Tuning a minibinder against a Spirochaetia PTS EIIA protein

The target is a PTS EIIA type-2 domain-containing protein from Spirochaetia: MELQELLTSNSVFRYEQRSDDKLEFMKDMLGRTLNGTAMQPNLEKIWEGLREREVSMSTGIGLGVAIPHCSSEWVEDVIVSLAVLGEPLEFQAVDDEPVQIVVLLLMPRNRFDRHIKTLASIARMFNDESFRKKIVGASDEEQIFELIQSFQDPAKEQ

The starting design is a 64-residue minibinder: NDHEGDKLAVRIRLIDGIYALYIVRVSKKGKETPHDYHKVAFTKKFAEKFLKRFEELVKKLEAQ

In silico complex, binder last:
């Protein structure tokens, strides 16, 4: 699973209090994601792309999950991060349900096939209800990261 | 100019049980180039809702 390979323990965040606005949340999450990386000076330019993508059509894919994403010339290598929200956040998702699991994906430009496959891989992982419940119920970021790393596709457990 | 007469179209790929919806620009000669905006739906039901929203977005993009 591409998320298992891309995610680092430093890129898992818990938000105990609800943000009132998805764009304010997304910018804060972006800042935490880029902190300490070579792309940190490009935060505002990357934010422009991320915001523009989200306002065109919500990245809330249903079942309490959103995958904010963009491709940007200011992104040098693929970056992902994961946030788990203690309070559900309105995201205008396709099923009209608020979101508690947010995966941020930043991709360099001209990587369309990798981008779409990575998005599909993330969506597949969080399509599992038991797994989503474990993630939302986790006590801290370390436990969330371990759940991600130990995920096995239920169709392949047999 | 270089985009005059081009059309936007929705494409669907099935990737490991996930419906991935995306927009392509189709030139007058039929060459397709991906549009980076919209790429993923979960299930067939959500893909159908996404398709309606994608069609609205395509109309907005073509009006520009």
């Amino acid at each position: 699973m591409e998320l298992q390979e891309l995610l680092t323990s430093n890129s898992v965040f818990r938000y105990e209090q609800r943000s009132d606005d998805k764009l304010e949340f997304m910018k804060d999450m972006l800042g935490r994601t880029l902190n300490g990386t070579a792309m940190q000076p490009n935060l505002e330019k990357i934010w422009e792309g991320l915001r523009e993508r989200e306002v065109s059509m919500s990245t809330g894919i249903g079942l309490g999950v959103a995958i904010p994403h963009c491709s940007s010339e200011w992104v040098e290598d693929v970056i992902v991060s994961l946030a788990v929200l203690g309070e559900p956040l309105e995201f205008q998702a396709v099923d009209d349900e608020p979101v508690q699991i947010v995966v941020l994906l930043l991709m360099p430009r001209n990587r369309f096939d990798r981008h779409i496959k990575t998005l599909a891989s993330i969506a597949r992982m969080f399509n599992d209800e038991s797994f989503r419940k474990k993630i939302v119920g986790a006590s801290d970021e370390e436990q969330i990261f371990e759940l991600i790393q130990s995920f096995q596709d239920p169709a392949k457990e047999q | 100019n270089d985009h005059e007469g081009d059309k936007l179209a929705v494409r669907i790929r099935l990737i490991d049980g996930i419906y991935a919806l995306y927009i392509v620009r189709v030139s007058k000669k039929g060459k397709e180039t991906p549009h980076d905006y919209h790429k993923v739906a979960f299930t067939k039901k959500f893909a159908e809702k996404f398709l309606k929203r994608f069609e609205e977005l395509v109309k907005k993009l073509e009006a520009q």

On the target, the site combines a helical face (F112, H115, I116, L119, A120, A123), a strand (H69 to S71) with R53 nearby, and hydrophobic loop residues (M57, I61, L63, V94). The binder meets these with its strands, loops and helix.

Nothing here is measured; both structures and outcomes are computed predictions. Each mutant is made from the parent, the best design so far.

1. Problem: Which binds the target more tightly, the Y22R/D36S mutant or the parent? Solution: The parent, by prediction. Y22 lies against target F112 and I116, whereas arginine bonds to the F112 backbone and takes over binder R13's salt bridge with target D113. S36 loses the hydrogen bond to target S71. The new polar contacts apparently do not repay these losses.

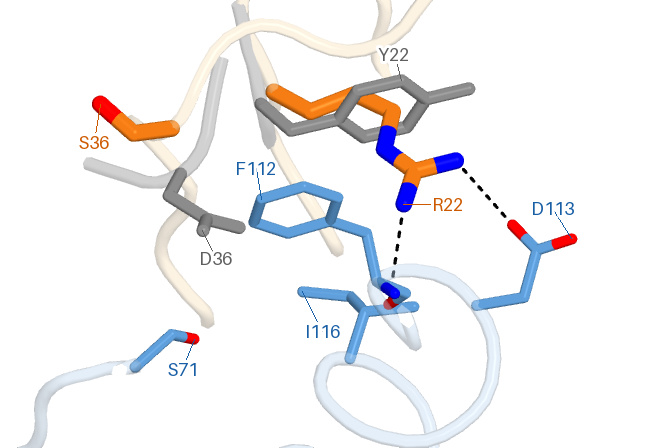
Y22R and D36S beside target S71, F112, D113 and I116, with old side chains gray, new ones orange and target residues blue. Only one of the repeated predictions is pictured each time, with dashes for its possible hydrogen bonds; the text goes by what most predictions agree on, which may be fewer bonds.

2. Problem: What is the verdict on F42H/R53K: tighter, looser or the same? Solution: Far looser, as modelled. In the parent, F42 touches target I61, while binder R53 rests on target M57 and V94 and pairs with D96. The mutant cannot be placed reliably, so its contacts cannot tell us which mutation hurts.

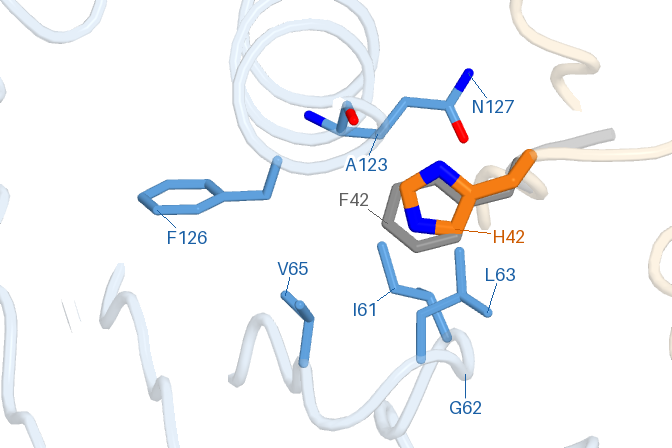
F42H among target I61, L63, A123 and F126.

3. Problem: Does the binder attach better after F42H/F46V? Solution: No, it is predicted to attach far less well. F46 normally covers target G62, L63, V94 and D95. No dependable pose emerges, but replacing two phenyl rings with a polar ring and a short branch plausibly leaves the target's hydrophobic loops poorly covered.

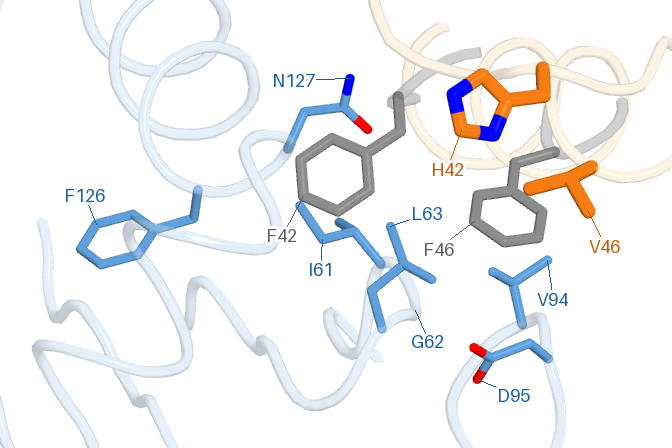
F46V and F42H with target I61, L63, V94 and D95.

4. Problem: Between D16P/F46K and the parent, which holds more tightly? Solution: The parent, by a large predicted margin. D16's backbone hydrogen-bonds to target R124, and proline may distort that binder loop. Lysine puts a charge where F46 meets target L63 and V94. Both explanations are tentative, since the mutant's placement is uncertain.

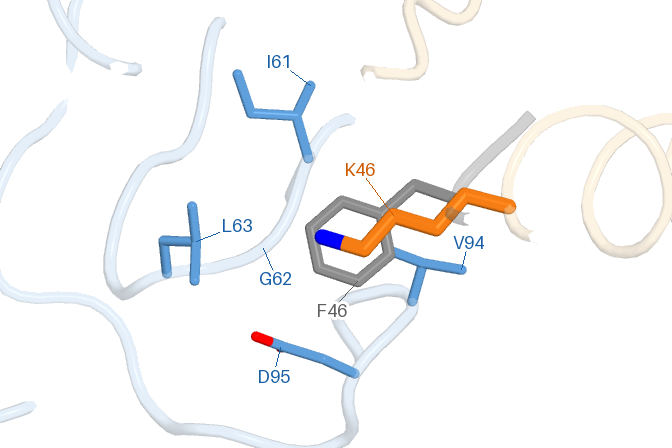
F46K beside target G62, L63, V94 and D95.

5. Problem: Is binding tighter, looser or the same with D16T/F42Y? Solution: About the same, by prediction. T16 only grazes target R124, losing the backbone hydrogen bond. Y42 sits against target I61, L63, A123 and N127 and hydrogen-bonds to the A123 backbone. Gain and loss may cancel, and the parent stays.

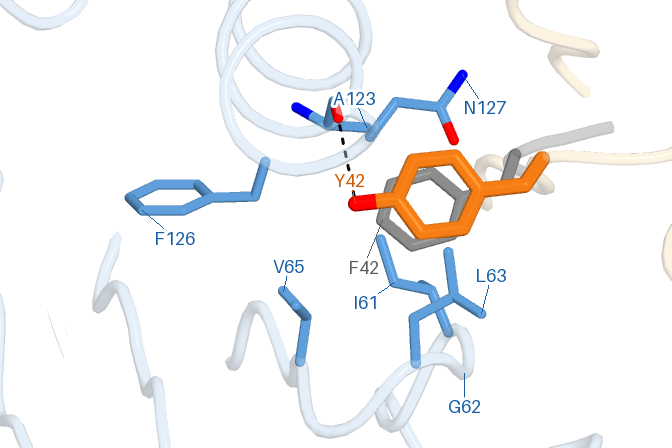
F42Y among target I61, L63, A123 and N127.

6. Problem: Does H38Y/T43N help the binder attach? Solution: Yes, predicted binding improves. H38 merely brushes target R53 and S56, but Y38 nestles against target H69, F112, H115 and L119, with backbone hydrogen bonds to target R53 and H69. N43 makes no lasting contact. The larger ring is the likelier cause, though it is not tested alone. Both mutations carry forward.

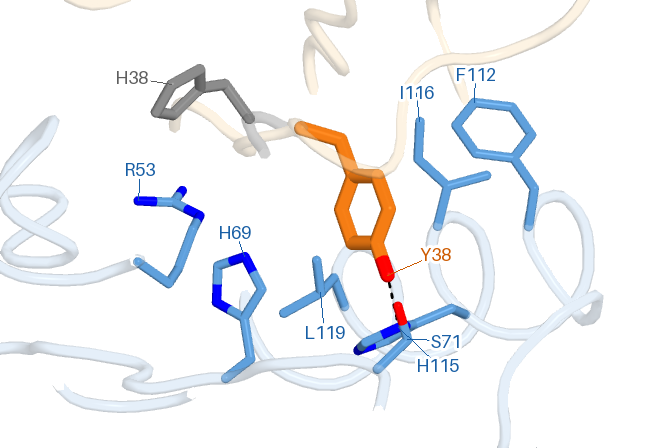
H38Y with target R53, H69, F112, H115 and L119.

7. Problem: Compare Y37P/V40L with the parent: which binds more tightly? Solution: The parent is predicted to, by far. P37 keeps contact with target R53 but loses S56, and L40 keeps target L119, A120 and A123 but loses I61. Binder Y38 also stops packing against target H69, so proline may be disturbing the entry to that binder strand.

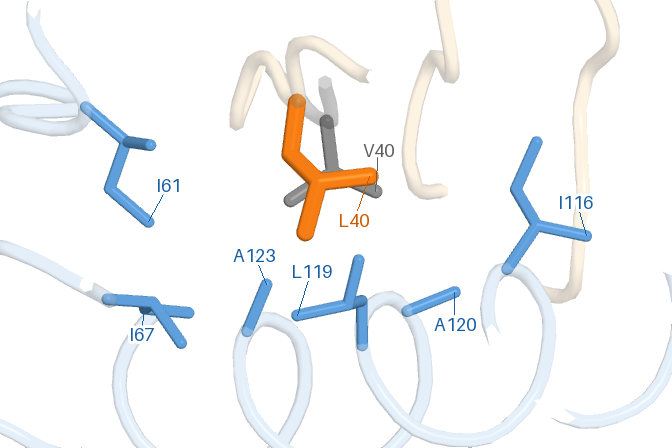
V40L beside target I61, L119, A120 and A123.

8. Problem: Does I15W/Y37W leave binding tighter, looser or unchanged? Solution: Looser, as computed. Position 15 moves from target A120 to I116 and K117, while W37 loses target S56. Binder R13 gives up its salt bridge, and Y38 its contact with target H115. The bulky rings may unsettle their neighbours.

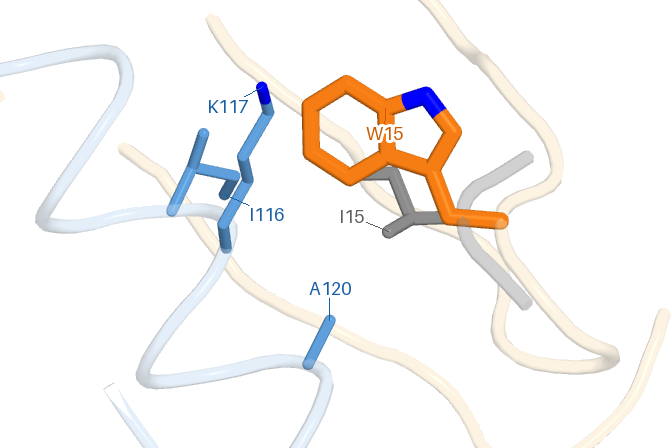
I15W with target I116, K117 and A120.

9. Problem: After Y37F/V40L, does the binder hold on better? Solution: No, it is expected to hold less well. F37 retains tyrosine's contacts and adds target M57, but L40 keeps only target L119, dropping I61, A120 and A123. Both V40L mutants lose, which suggests that compact, strand-friendly valine fits better, although neither isolates the change.

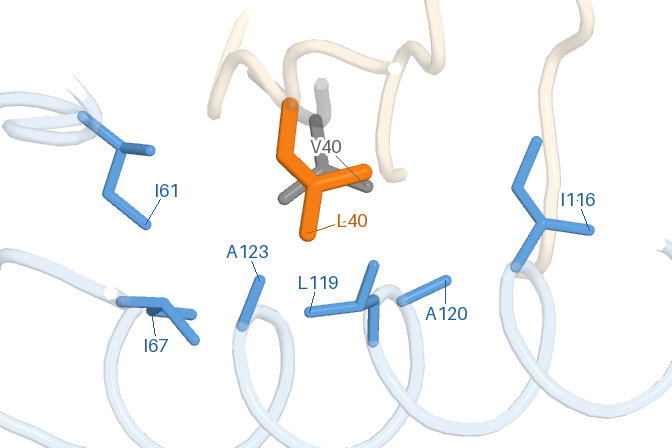
V40L among target I61, I67, L119 and A123.

10. Problem: Which is the tighter binder, Y38P/F42K or the parent? Solution: The prediction favors the parent. P38 keeps the backbone hydrogen bonds but no longer packs against target H69. In this parent, F42 fills a largely hydrophobic pocket including target I61, L63, V65 and F126. Lysine leaves most of it and approaches positively charged target R132, probably a poor trade despite a hydrogen bond to target N127.

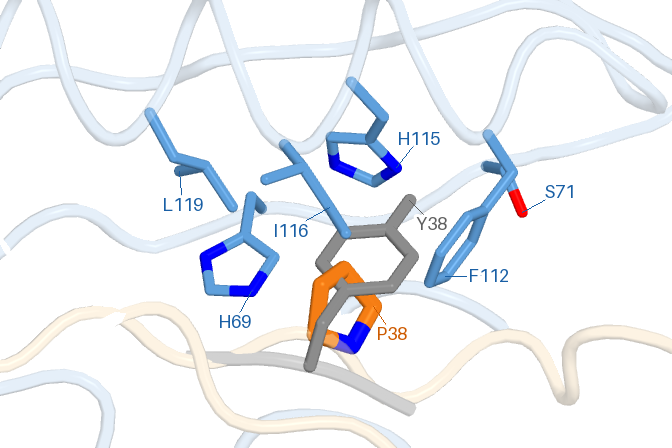
Y38P beside target H69, F112, H115 and L119.

11. Problem: What is the call on A20G/F54K: tighter, looser or the same? Solution: Looser, by prediction. Without alanine's methyl group, position 20 hardly reaches target I116, and glycine may also destabilize the binder strand. K54 still touches target M57, though lysine is probably a poorer partner for methionine than an aromatic ring is.

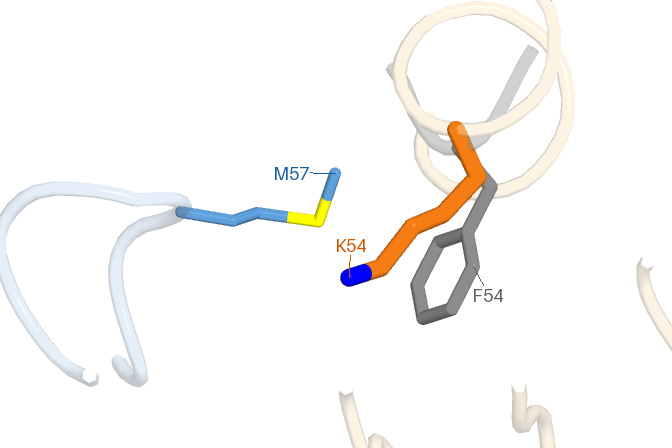
F54K next to target M57.

12. Problem: Does F42H/R53M improve attachment? Solution: No, modelled binding is far weaker. The binder adopts a different pose, with H42 out of the pocket and just skimming target N127. Binder position 53 exchanges target M57 for I61. Every F42H mutant fares badly, hinting that histidine is too polar here, though it always comes with another mutation.

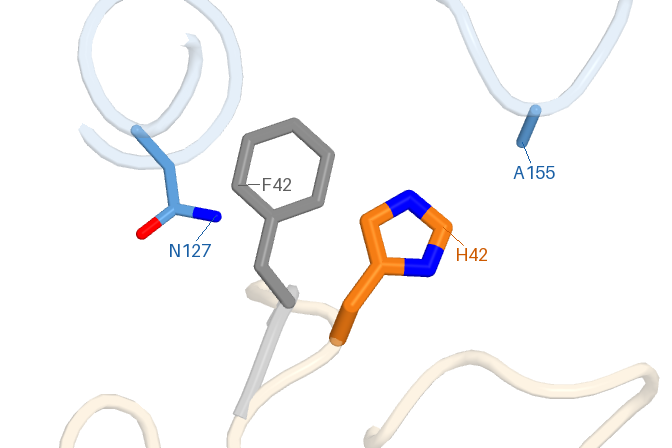
F42H with target N127 and A155, the old binder laid onto the new pose.

13. Problem: Set R13E/F50M against the parent: which binds more tightly? Solution: The mutant is predicted to. Flexible M50 keeps target V94 and also reaches I61. E13 has no stable contact, losing the salt bridge to target D113 but removing a positive charge near target K117. Better packing, less repulsion or both could be responsible. Both mutations join the parent.

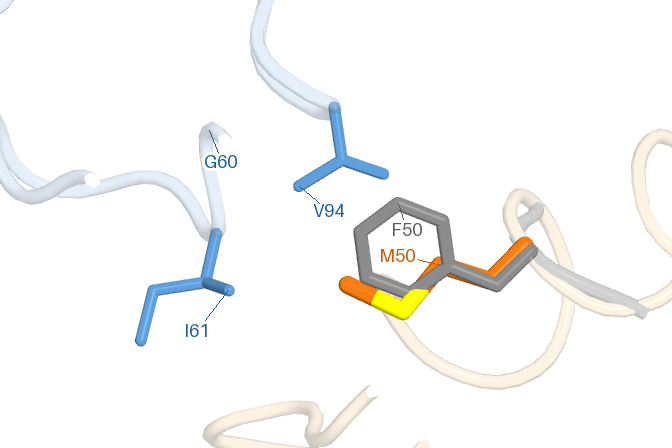
F50M beside target G60, I61 and V94.

14. Problem: Is E4P/Y37Q tighter, looser or the same? Solution: Tighter, as modelled. Where Y37 leans on target R53 and S56, Q37 hydrogen-bonds to the target S71 backbone and, through its own backbone, to target R53. The pose shifts: binder D36 engages target S71, R109 and N110, and binder K39 replaces Y38 against target F112 and H115. P4 has no steady contact, so any contribution is presumably indirect. Both mutations are kept.

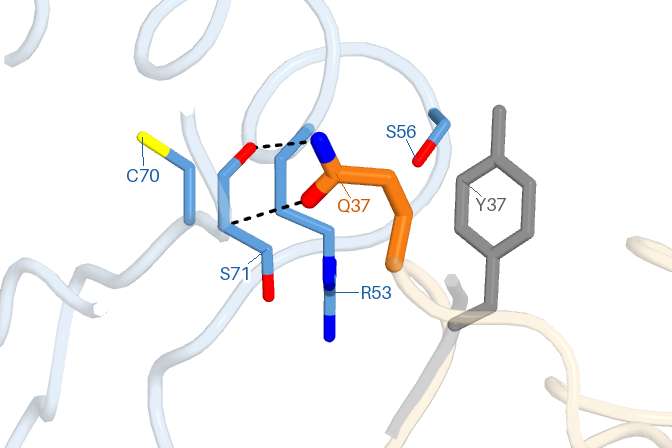
Y37Q with target R53, S56, C70 and S71.

15. Problem: Does the binder attach better with D36A/K45S? Solution: No, predicted attachment is far worse. Alanine loses D36's salt bridge to target R109 and its hydrogen bonds to target S71 and N110. The pose moves, and binder Q37 also leaves S71. Since K45 only brushes target L63 and S45 makes no steady contact, the lost aspartate is the likelier cause.

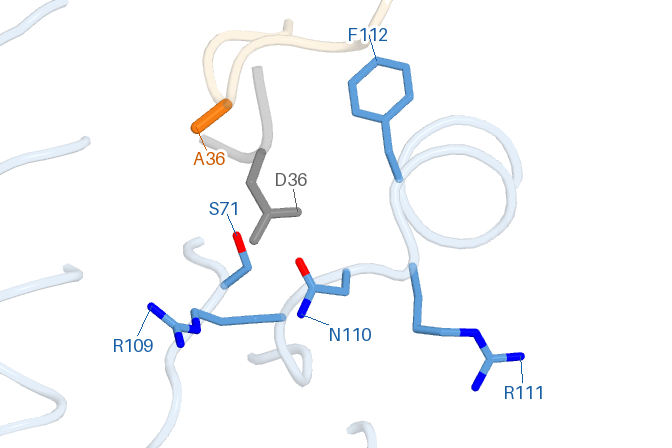
D36A beside target S71, R109 and N110.

16. Problem: Which grips the target more tightly, H35S/K39P or the parent? Solution: The parent, by a wide computed margin. Position 35 skims target F112 either way. K39 stretches along target F112, H115, I116 and L119, hydrogen-bonds to H115, and makes backbone bonds to target R53 and H69. P39 meets only target M57, and the shifted pose costs binder D36 its contacts. Proline's short reach and missing backbone NH probably matter.

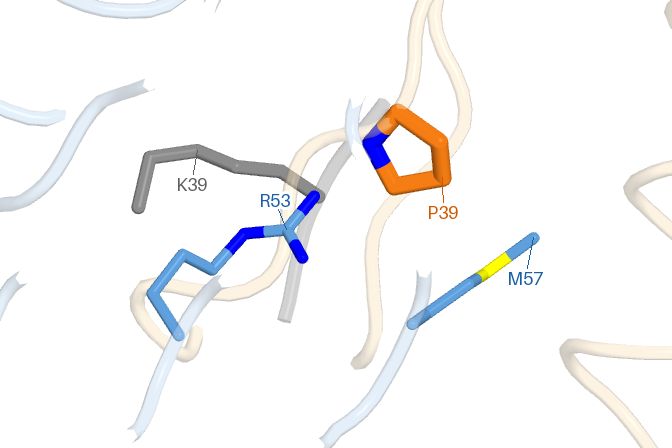
K39P with target R53 and M57, the old binder laid onto the new pose.

The best design is mutant 14, which carries E4P, R13E, Y37Q, H38Y, T43N and F50M. It has a confidently modelled interface and is predicted to bind far better than the start: NDHPGDKLAVRIELIDGIYALYIVRVSKKGKETPHDQYKVAFNKKFAEKMLKRFEELVKKLEAQ

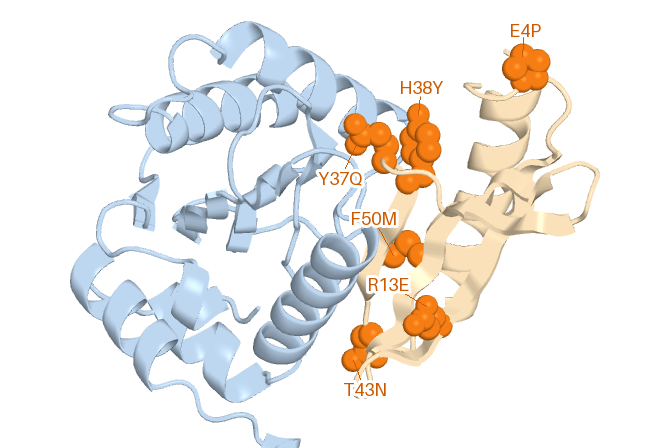
The final complex, with the target pale blue, the binder pale orange and side chains that differ from the start as orange spheres.

So what does this target want? The predictions favor a polar anchor beside broad hydrophobic packing. The anchor is binder D36 and Q37: an acid for target R109 and an amide for target S71. Next to it, binder Y38 rests on target R53, while K39 supplies backbone hydrogen bonds and a long side chain for the helical face. Binder D16 and N43 add hydrogen bonds to target R124 and N127.

For packing, the predictions favor nonpolar or aromatic side chains: binder I15, I18, A20, Y22 and A41 on the helical face, F46 and M50 at target V94, and F54 at target M57. Binder F42 and V40 look preferable in the earlier pose, though neither is a main contact in the final one.

Because mutations come in pairs, individual blame remains an inference. Still, the predictions discourage proline at binder positions 37 to 39, removal of D36, leucine at 40, histidine at 42, and lysine in place of the interface phenylalanines.